# A nanobody against a response regulatory domain

The target was a response regulatory domain-containing protein from an unclassified Candidatus Omnitrophota bacterium, possibly one domain of a longer chain.

Target sequence: MAKILLVDDDVEFGIAFSKILKSEGHKPAVALNTAEGLKTLGKEKFDIIFADLSMPGENGLVLLEKSKKGFPDIPVVMITAFGDWDVYAKAIEKGAVKFVNKPVKKEEIVQIIKDVLAP

Starting nanobody: QVQLQESGGGLVQAGGSLRLSCAASGHTSRIRLVGWFRQAPGKEREFVGAIRWIDNRTSYADSVKDRFTISRDNAKNTVYLEMNNLKPEDTAVYYCAALVVIGSYGDSETFQVYWGQGTQVTVSS

The predicted pose of the binder on its target:
Amino acid sequence: MAKILLVDDDVEFGIAFSKILKSEGHKPAVALNTAEGLKTLGKEKFDIIFADLSMPGENGLVLLEKSKKGFPDIPVVMITAFGDWDVYAKAIEKGAVKFVNKPVKKEEIVQIIKDVLAP
Amino acid sequence: QVQLQESGGGLVQAGGSLRLSCAASGHTSRIRLVGWFRQAPGKEREFVGAIRWIDNRTSYADSVKDRFTISRDNAKNTVYLEMNNLKPEDTAVYYCAALVVIGSYGDSETFQVYWGQGTQVTVSS
């Protein structure tokens, strides 16, 4: 049982992601942009953040930077549509440690959560 | 799964040159990207440059473009940062980081970032 925040502007992906997490006994919350994500982080405790790196206007990188500064104990998994190295380098610079490419599979989400939360 | 060891740092006069090494060991066939980063005292960590594993394409931060060169020795699993015309503002701890595939499922891959311990570069004026 983990409380998981997804920050992604893709509404359909958020719905699918939430269904997968609920089916695995987790508690999802979805924010459609960085501002919503940061507000949610201020109101609730989370075990993992999944953040979409491809959101417009470097929204994913801003979310990553601010969450690392404000909530350094919460691991952030970056989701990306492509493996453009410029994007990876910027996220690594800001403290990203793990990435997953879309389309993300159920089994992959389950494994990432297990790995991130393992002692 | 991948360990990185930087070496080659030291003290150098402005205008001088240094070559840093990042030796990779472990599951090195899974590396997709190696980057150099630096952090000066009291400053945020900043990107310096990177090399893409599939085709050895390089990219650099504007501040070091034309002065720094990244190359790779595939046989030794080592990435180099050649730093020329060094300036006092290049003084920092230099880190290498690797983006490594740790899982695959269909066409989706999961990546982990691994960091070296850092090596100090000091450029005197």
């Amino acid at each position: 049982m983990a409380k998981i925040l997804l920050v992604d502007d893709d509404v359909e992906f958020g719905i699918a992601f939430s269904k997968i997490l609920k089916s695995e006994g987790h508690k999802p919350a979805v924010a459609l942009n960085t501002a919503e994500g940061l507000k949610t982080l201020g109101k609730e405790k989370f075990d993992i953040i999944f953040a979409d790196l491809s959101m417009p206007g470097e929204n994913g990188l801003v979310l990553l930077e601010k969450s690392k500064k404000g909530f350094p104990d919460i691991p952030v998994v970056m989701i990306t549509a492509f493996g453009d190295w410029d994007v990876y380098a910027k996220a690594i610079e800001k403290g990203a440690v793990k990435f997953v490419n879309k389309p993300v599979k159920k089994e992959e989400i389950v494994q990432i959560i297990k790995d991130v939360l393992a002692p | 799964q991948v360990q990185l060891q930087e070496s080659g740092g030291g003290l150098v006069q402005a205008g001088g040159s240094l070559r840093l090494s990042c030796a990779a060991s472990g599951h090195t066939s899974r590396i997709r990207l190696v980057g150099w980063f630096r952090q000066a005292p009291g400053k945020e960590r900043e990107f310096v440059g990177a090399i893409r594993w599939i085709d050895n394409r390089t990219s650099y931060a504007d501040s070091v473009k034309d002065r720094f060169t990244i190359s790779r020795d595939n046989a030794k699993n080592t990435v180099y940062l050649e730093m020329n015309n060094l300036k006092p503002e290049d003084t920092a701890v230099y880190y290498c980081a690797a983006l490594v595939v740790i899982g695959s499922y269909g066409d989706s891959e999961t990546f982990q970032v691994y960091w070296g311990q850092g090596t100090q570069v000091t450029v005197s004026s």

The site on the target comprised a helix bearing Trp85, Tyr88 and Ile92, an exposed strand from Lys98 to Asn101, and a loop leading to Glu108. Numbering is sequential along each chain, with no antibody scheme. Structures and outcomes alike were computed, so every verdict on binding is a prediction from a modelled interface, not a measurement.

## The charged rim and the helix face

The first variant, with tryptophan in place of the binder's Tyr105 in CDR3, scored level with the start and was not kept. Both rings lay against target Lys105, Glu107 and Glu108. Tryptophan also reached target Gln111, to no evident benefit.

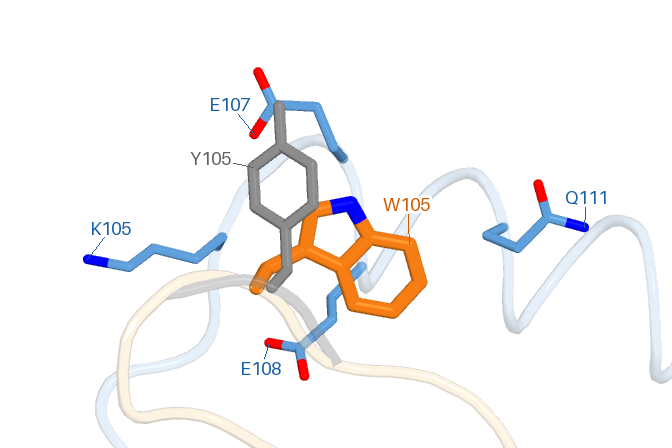
Tryptophan in place of Tyr105 near target Lys105, Glu107, Glu108 and Gln111, with the old side chain gray, the new one orange and target residues blue. The close-ups each come from a single predicted structure, whose polar contacts are dashed; the text counts only contacts that most of the models share.

In CDR1, valine in place of Arg32 and phenylalanine in place of Leu33 brought a predicted gain and became the working design. Position 32 made no lasting contact either way. Leucine had met only target Trp85, whereas phenylalanine also covered Tyr88, Ala89 and Ile92. Its broad ring plausibly buried more of this hydrophobic helix face.

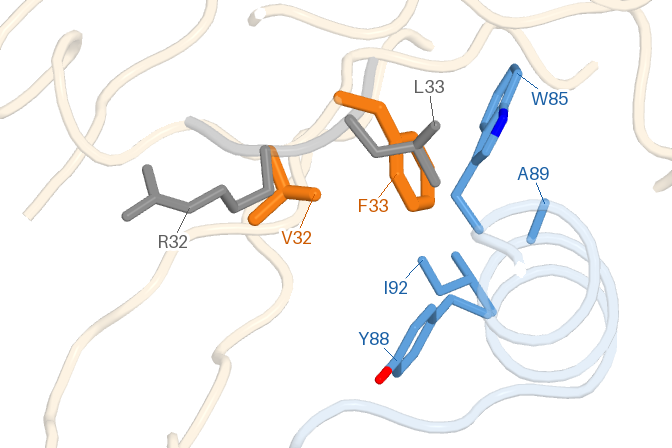
Phenylalanine in place of Leu33 and valine in place of Arg32, with target Trp85, Tyr88, Ala89 and Ile92.

## CDR3 along the strand

Phenylalanine in place of Leu99 and tryptophan in place of Asp107, both in CDR3, scored below the working design. The new phenylalanine met the same target residues as leucine: Tyr88, Ile92 and Phe99. Aspartate had rested on target Pro103, while tryptophan only grazed Asn101. Either added bulk may have fitted poorly.

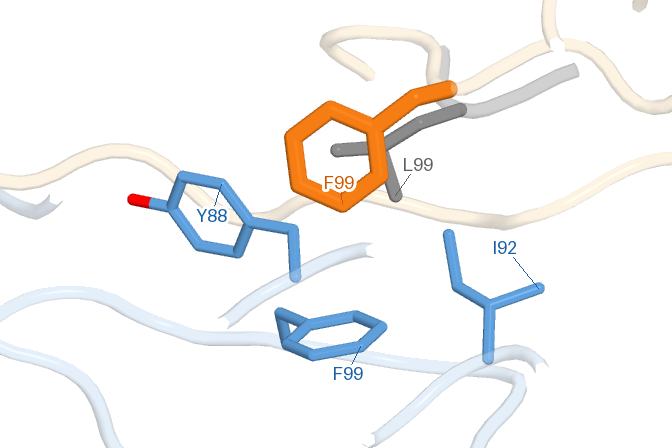
Phenylalanine in place of Leu99, with target Tyr88, Ile92 and Phe99.

A predicted loss followed from glycine in place of the binder's Ser108. Serine had hydrogen-bonded to target Asn101, Glu108 and the backbone of Pro103; glycine merely brushed Glu108. Although binder Phe111 gained contact with target Asn101, the loop had probably lost a polar anchor.

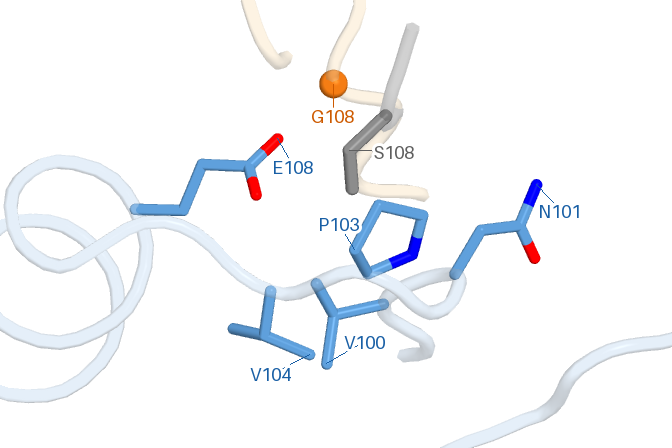
Glycine in place of Ser108, near target Asn101, Pro103 and Glu108.

Glycine in place of Arg57 in CDR2, with aspartate in place of Ser108, scored far below the working design. Position 57 hardly reached target Trp85 before or after, but aspartate lost all of serine's contacts. A carboxylate cannot donate hydrogen bonds to backbone carbonyls and might be repelled by target Glu108, though the glycine may also have contributed.

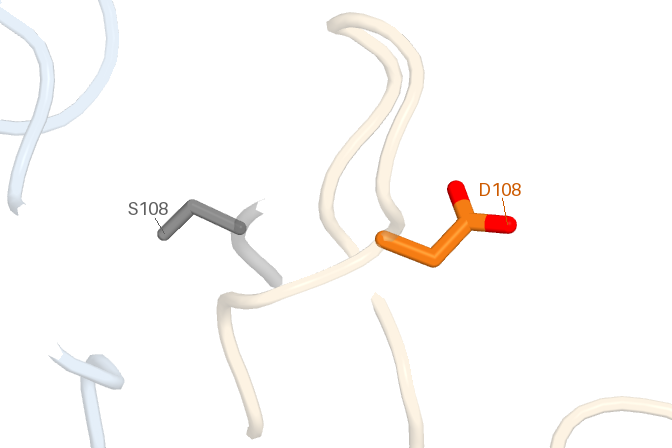
Aspartate in place of Ser108, with the old binder laid onto the new pose and no target residue close enough to draw.

## The margins of the helix

Restoring arginine in place of the binder's Val32 left the prediction essentially unchanged, and valine stayed. Neither residue held a contact with the target, which pointed to Phe33 as the source of the earlier CDR1 gain.

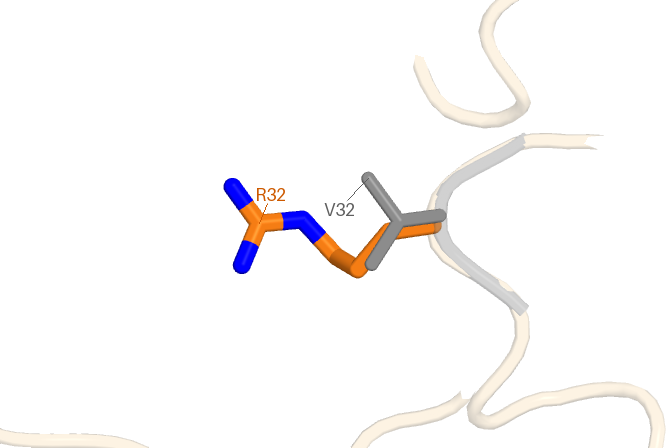
Arginine in place of Val32, with no target residue close enough to draw.

In CDR2, lysine in place of Arg52 and alanine in place of Ser59 scored on a par with the working design and were set aside. Both positions still leaned on target Trp85, suggesting that neither the guanidinium nor the hydroxyl was essential.

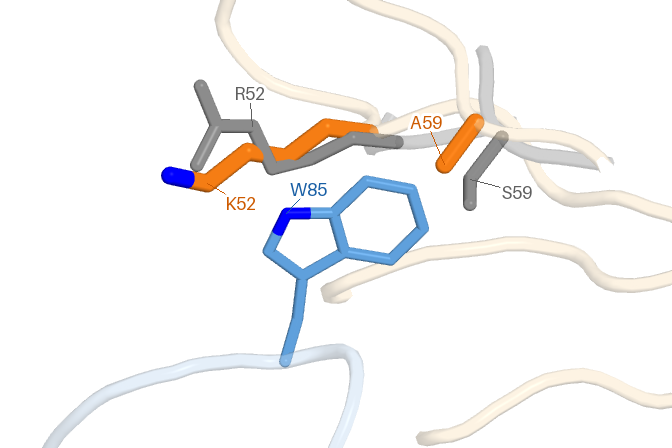
Lysine in place of Arg52 and alanine in place of Ser59, beside target Trp85.

## Around target Asn101, Glu108 and Trp85

Serine in place of Gly103 in CDR3 scored above the working design and was carried forward. Glycine had made no steady contact, whereas serine hydrogen-bonded to target Glu108, whose carboxylate is a natural partner for a hydroxyl. Binder Ser108 gave up its own bond to that glutamate and settled against target Lys105, while binder Phe111 reached target Asn101. The gain may have reflected this whole rearrangement.

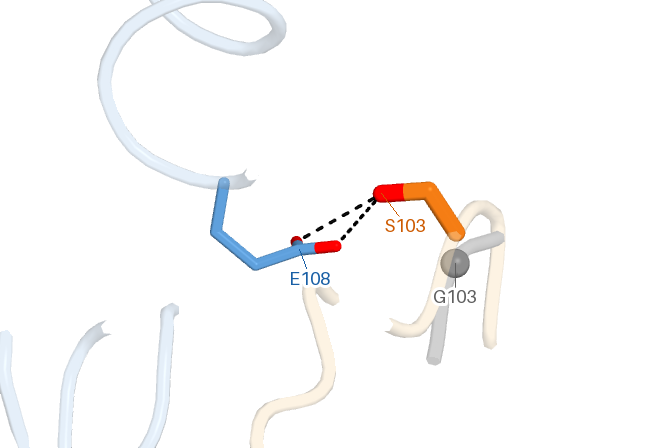
Serine in place of Gly103, with target Glu108.

The binder's next substitutions, tryptophan in place of Arg57 and glutamine in place of Asp107, gave a predicted loss. Tryptophan lay against target Trp85, which arginine had only skimmed, and position 107 remained in marginal contact with target Asn101. These contacts did not explain the loss.

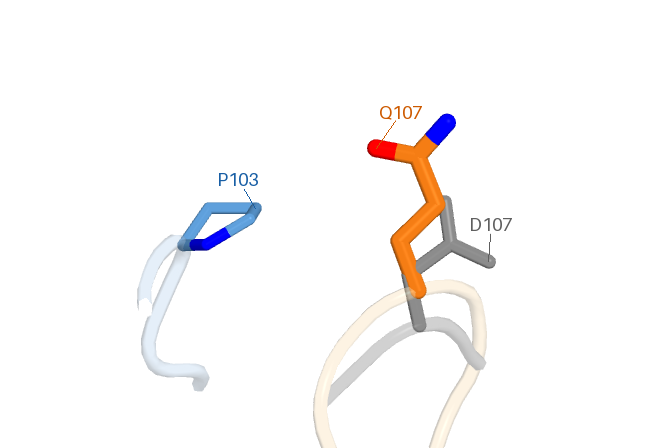
Glutamine in place of Asp107, near target Pro103.

Asparagine in place of Glu109 in CDR3 made no appreciable predicted difference, so the working design stood. Both residues bonded to target Asn101 through their backbone, an interaction that needs no particular side chain.

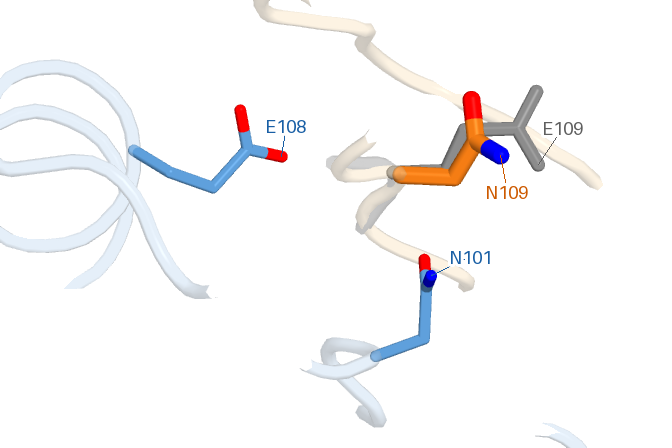
Asparagine in place of Glu109, near target Asn101 and Glu108.

Tryptophan in place of Ser59 in CDR2, combined with asparagine in place of Glu109, produced a predicted gain, and both entered the working design. The indole extended serine's contact with target Trp85 to Asp86, and Asn109 added a hydrogen bond to target Asn101. Binder Val32 and Leu99 also closed on Trp85, and binder Phe33 on target Ala89. Since asparagine alone had been neutral, tryptophan probably drove the gain, perhaps with its help.

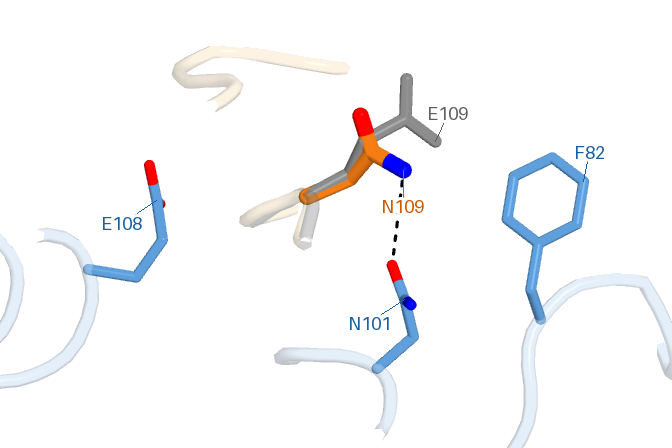
Asparagine in place of Glu109, with target Phe82, Asn101 and Glu108.

## The aromatic cluster between helix and strand

Serine in place of Tyr105 and leucine in place of Phe111, both in CDR3, scored below the working design. Phenylalanine had nestled among target Phe82, Trp85, Tyr88, Phe99 and Asn101; leucine kept only the packing and backbone pairing with Phe99. Serine exchanged contact with target Glu107 for Lys105 and added a hydrogen bond to Glu108, while the binder's backbone at 107 and 109 lost bonds to target Asn101. Reduced aromatic packing was a plausible cause, though not an isolated one.

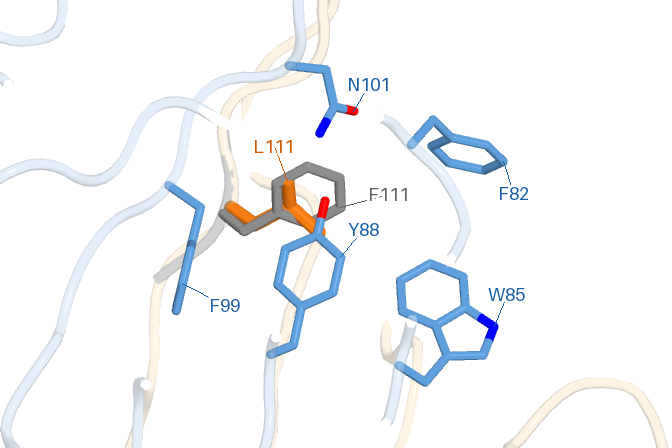
Leucine in place of Phe111, with target Phe82, Trp85, Tyr88, Phe99 and Asn101.

A large predicted loss came with glutamine in place of the binder's Leu99 and leucine in place of its Asn109. Polar glutamine scarcely met target Trp85, Tyr88 and Phe99, rings that had suited leucine. Leu109 retained only the backbone pairing with target Asn101. Binder Val32 and Phe111 left target Trp85 as Phe47 and Ala50 moved onto it, suggesting a wider disturbance.

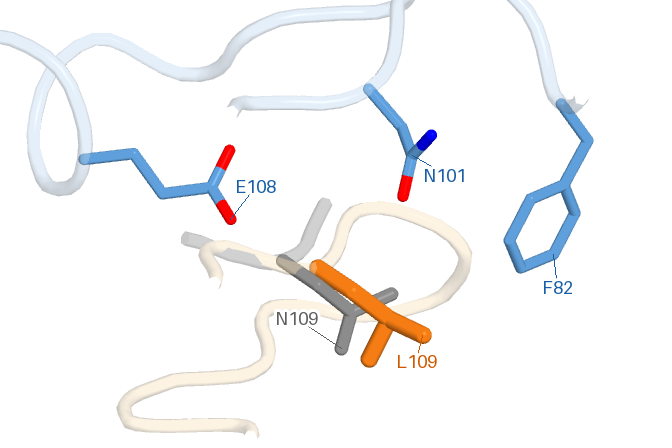
Leucine in place of Asn109, near target Phe82, Asn101 and Glu108.

With serine in place of Tyr105 and histidine in place of Phe111, the binder scored below the working design. Serine behaved as before. Histidine kept the backbone pairing with target Phe99 but none of the packing, perhaps being too small and polar for the cluster. Because this variant and the Leu111 variant shared Ser105, neither loss could be assigned to position 111 alone.

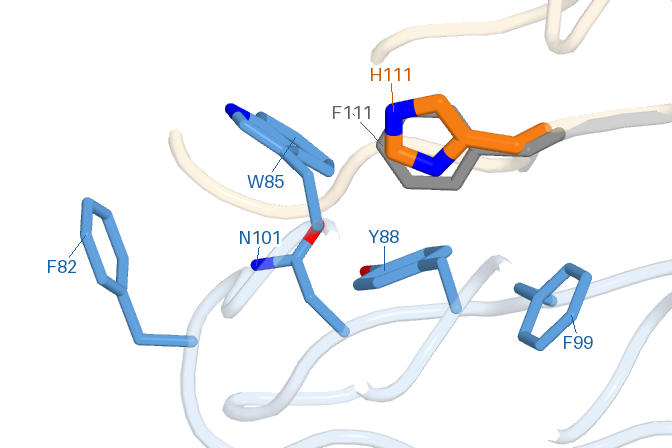
Histidine in place of Phe111, with target Phe82, Trp85, Tyr88, Phe99 and Asn101.

Tyrosine in place of the binder's Ser108 and tryptophan in place of its Phe111 led to a large predicted loss. Tyrosine, probably too bulky, lost serine's hydrogen bonds to the backbone of target Pro103 and Lys105. Tryptophan kept most of phenylalanine's contacts but no longer packed against target Phe99. Binder Tyr105 and Asn109 also lost hydrogen bonds, as though the loop had been displaced.

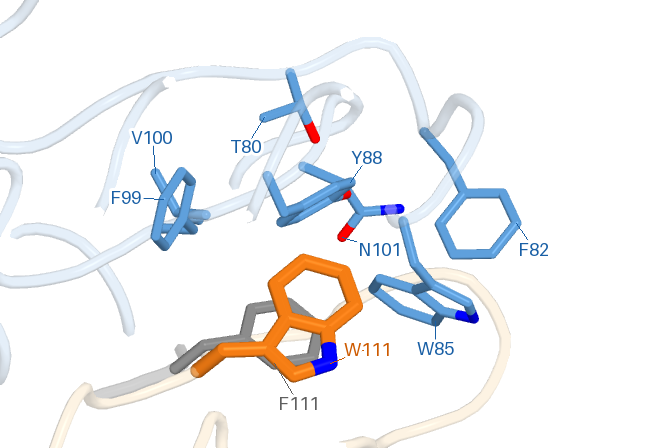
Tryptophan in place of Phe111, with target Phe82, Trp85, Tyr88, Phe99 and Asn101.

## The assembled interface

The best design carried Val32, Phe33, Trp59, Ser103 and Asn109. It scored far above the start, with a confidently modelled interface.

Final sequence: QVQLQESGGGLVQAGGSLRLSCAASGHTSRIVFVGWFRQAPGKEREFVGAIRWIDNRTWYADSVKDRFTISRDNAKNTVYLEMNNLKPEDTAVYYCAALVVISSYGDSNTFQVYWGQGTQVTVSS

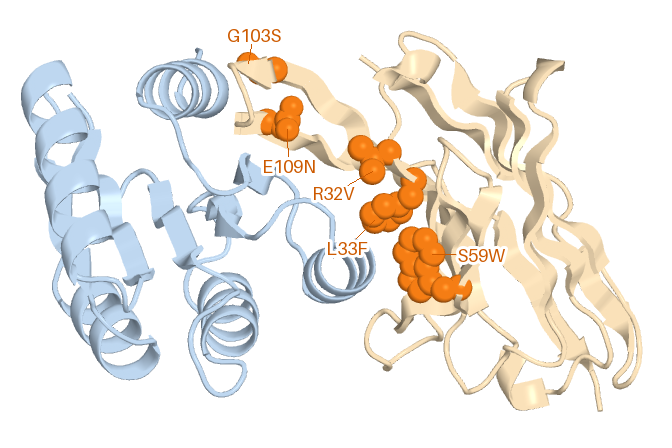
The final complex, with the target pale blue, the binder pale orange and side chains that differ from the start as orange spheres.

The predictions favored hydrophobic cover for the target's helix around Trp85 and Tyr88, with aromatic rings at binder positions 33, 59 and 111 and leucine at 99. Framework Phe37, Phe47 and Trp115, never varied, extended that cover toward target Ala89 and Ile92. Binder positions 109, 111 and 113 paired through their backbones with target Asn101, Phe99 and Val97. Small hydroxyl side chains were favored at binder 103, facing target Glu108, and at 108, facing the backbone of the target's loop.

The predictions argued against glycine, charge or bulk at binder position 108. Replacing Leu99, Asp107 or Phe111, or shrinking Tyr105, also looked unfavorable, although those substitutions were only tested in pairs.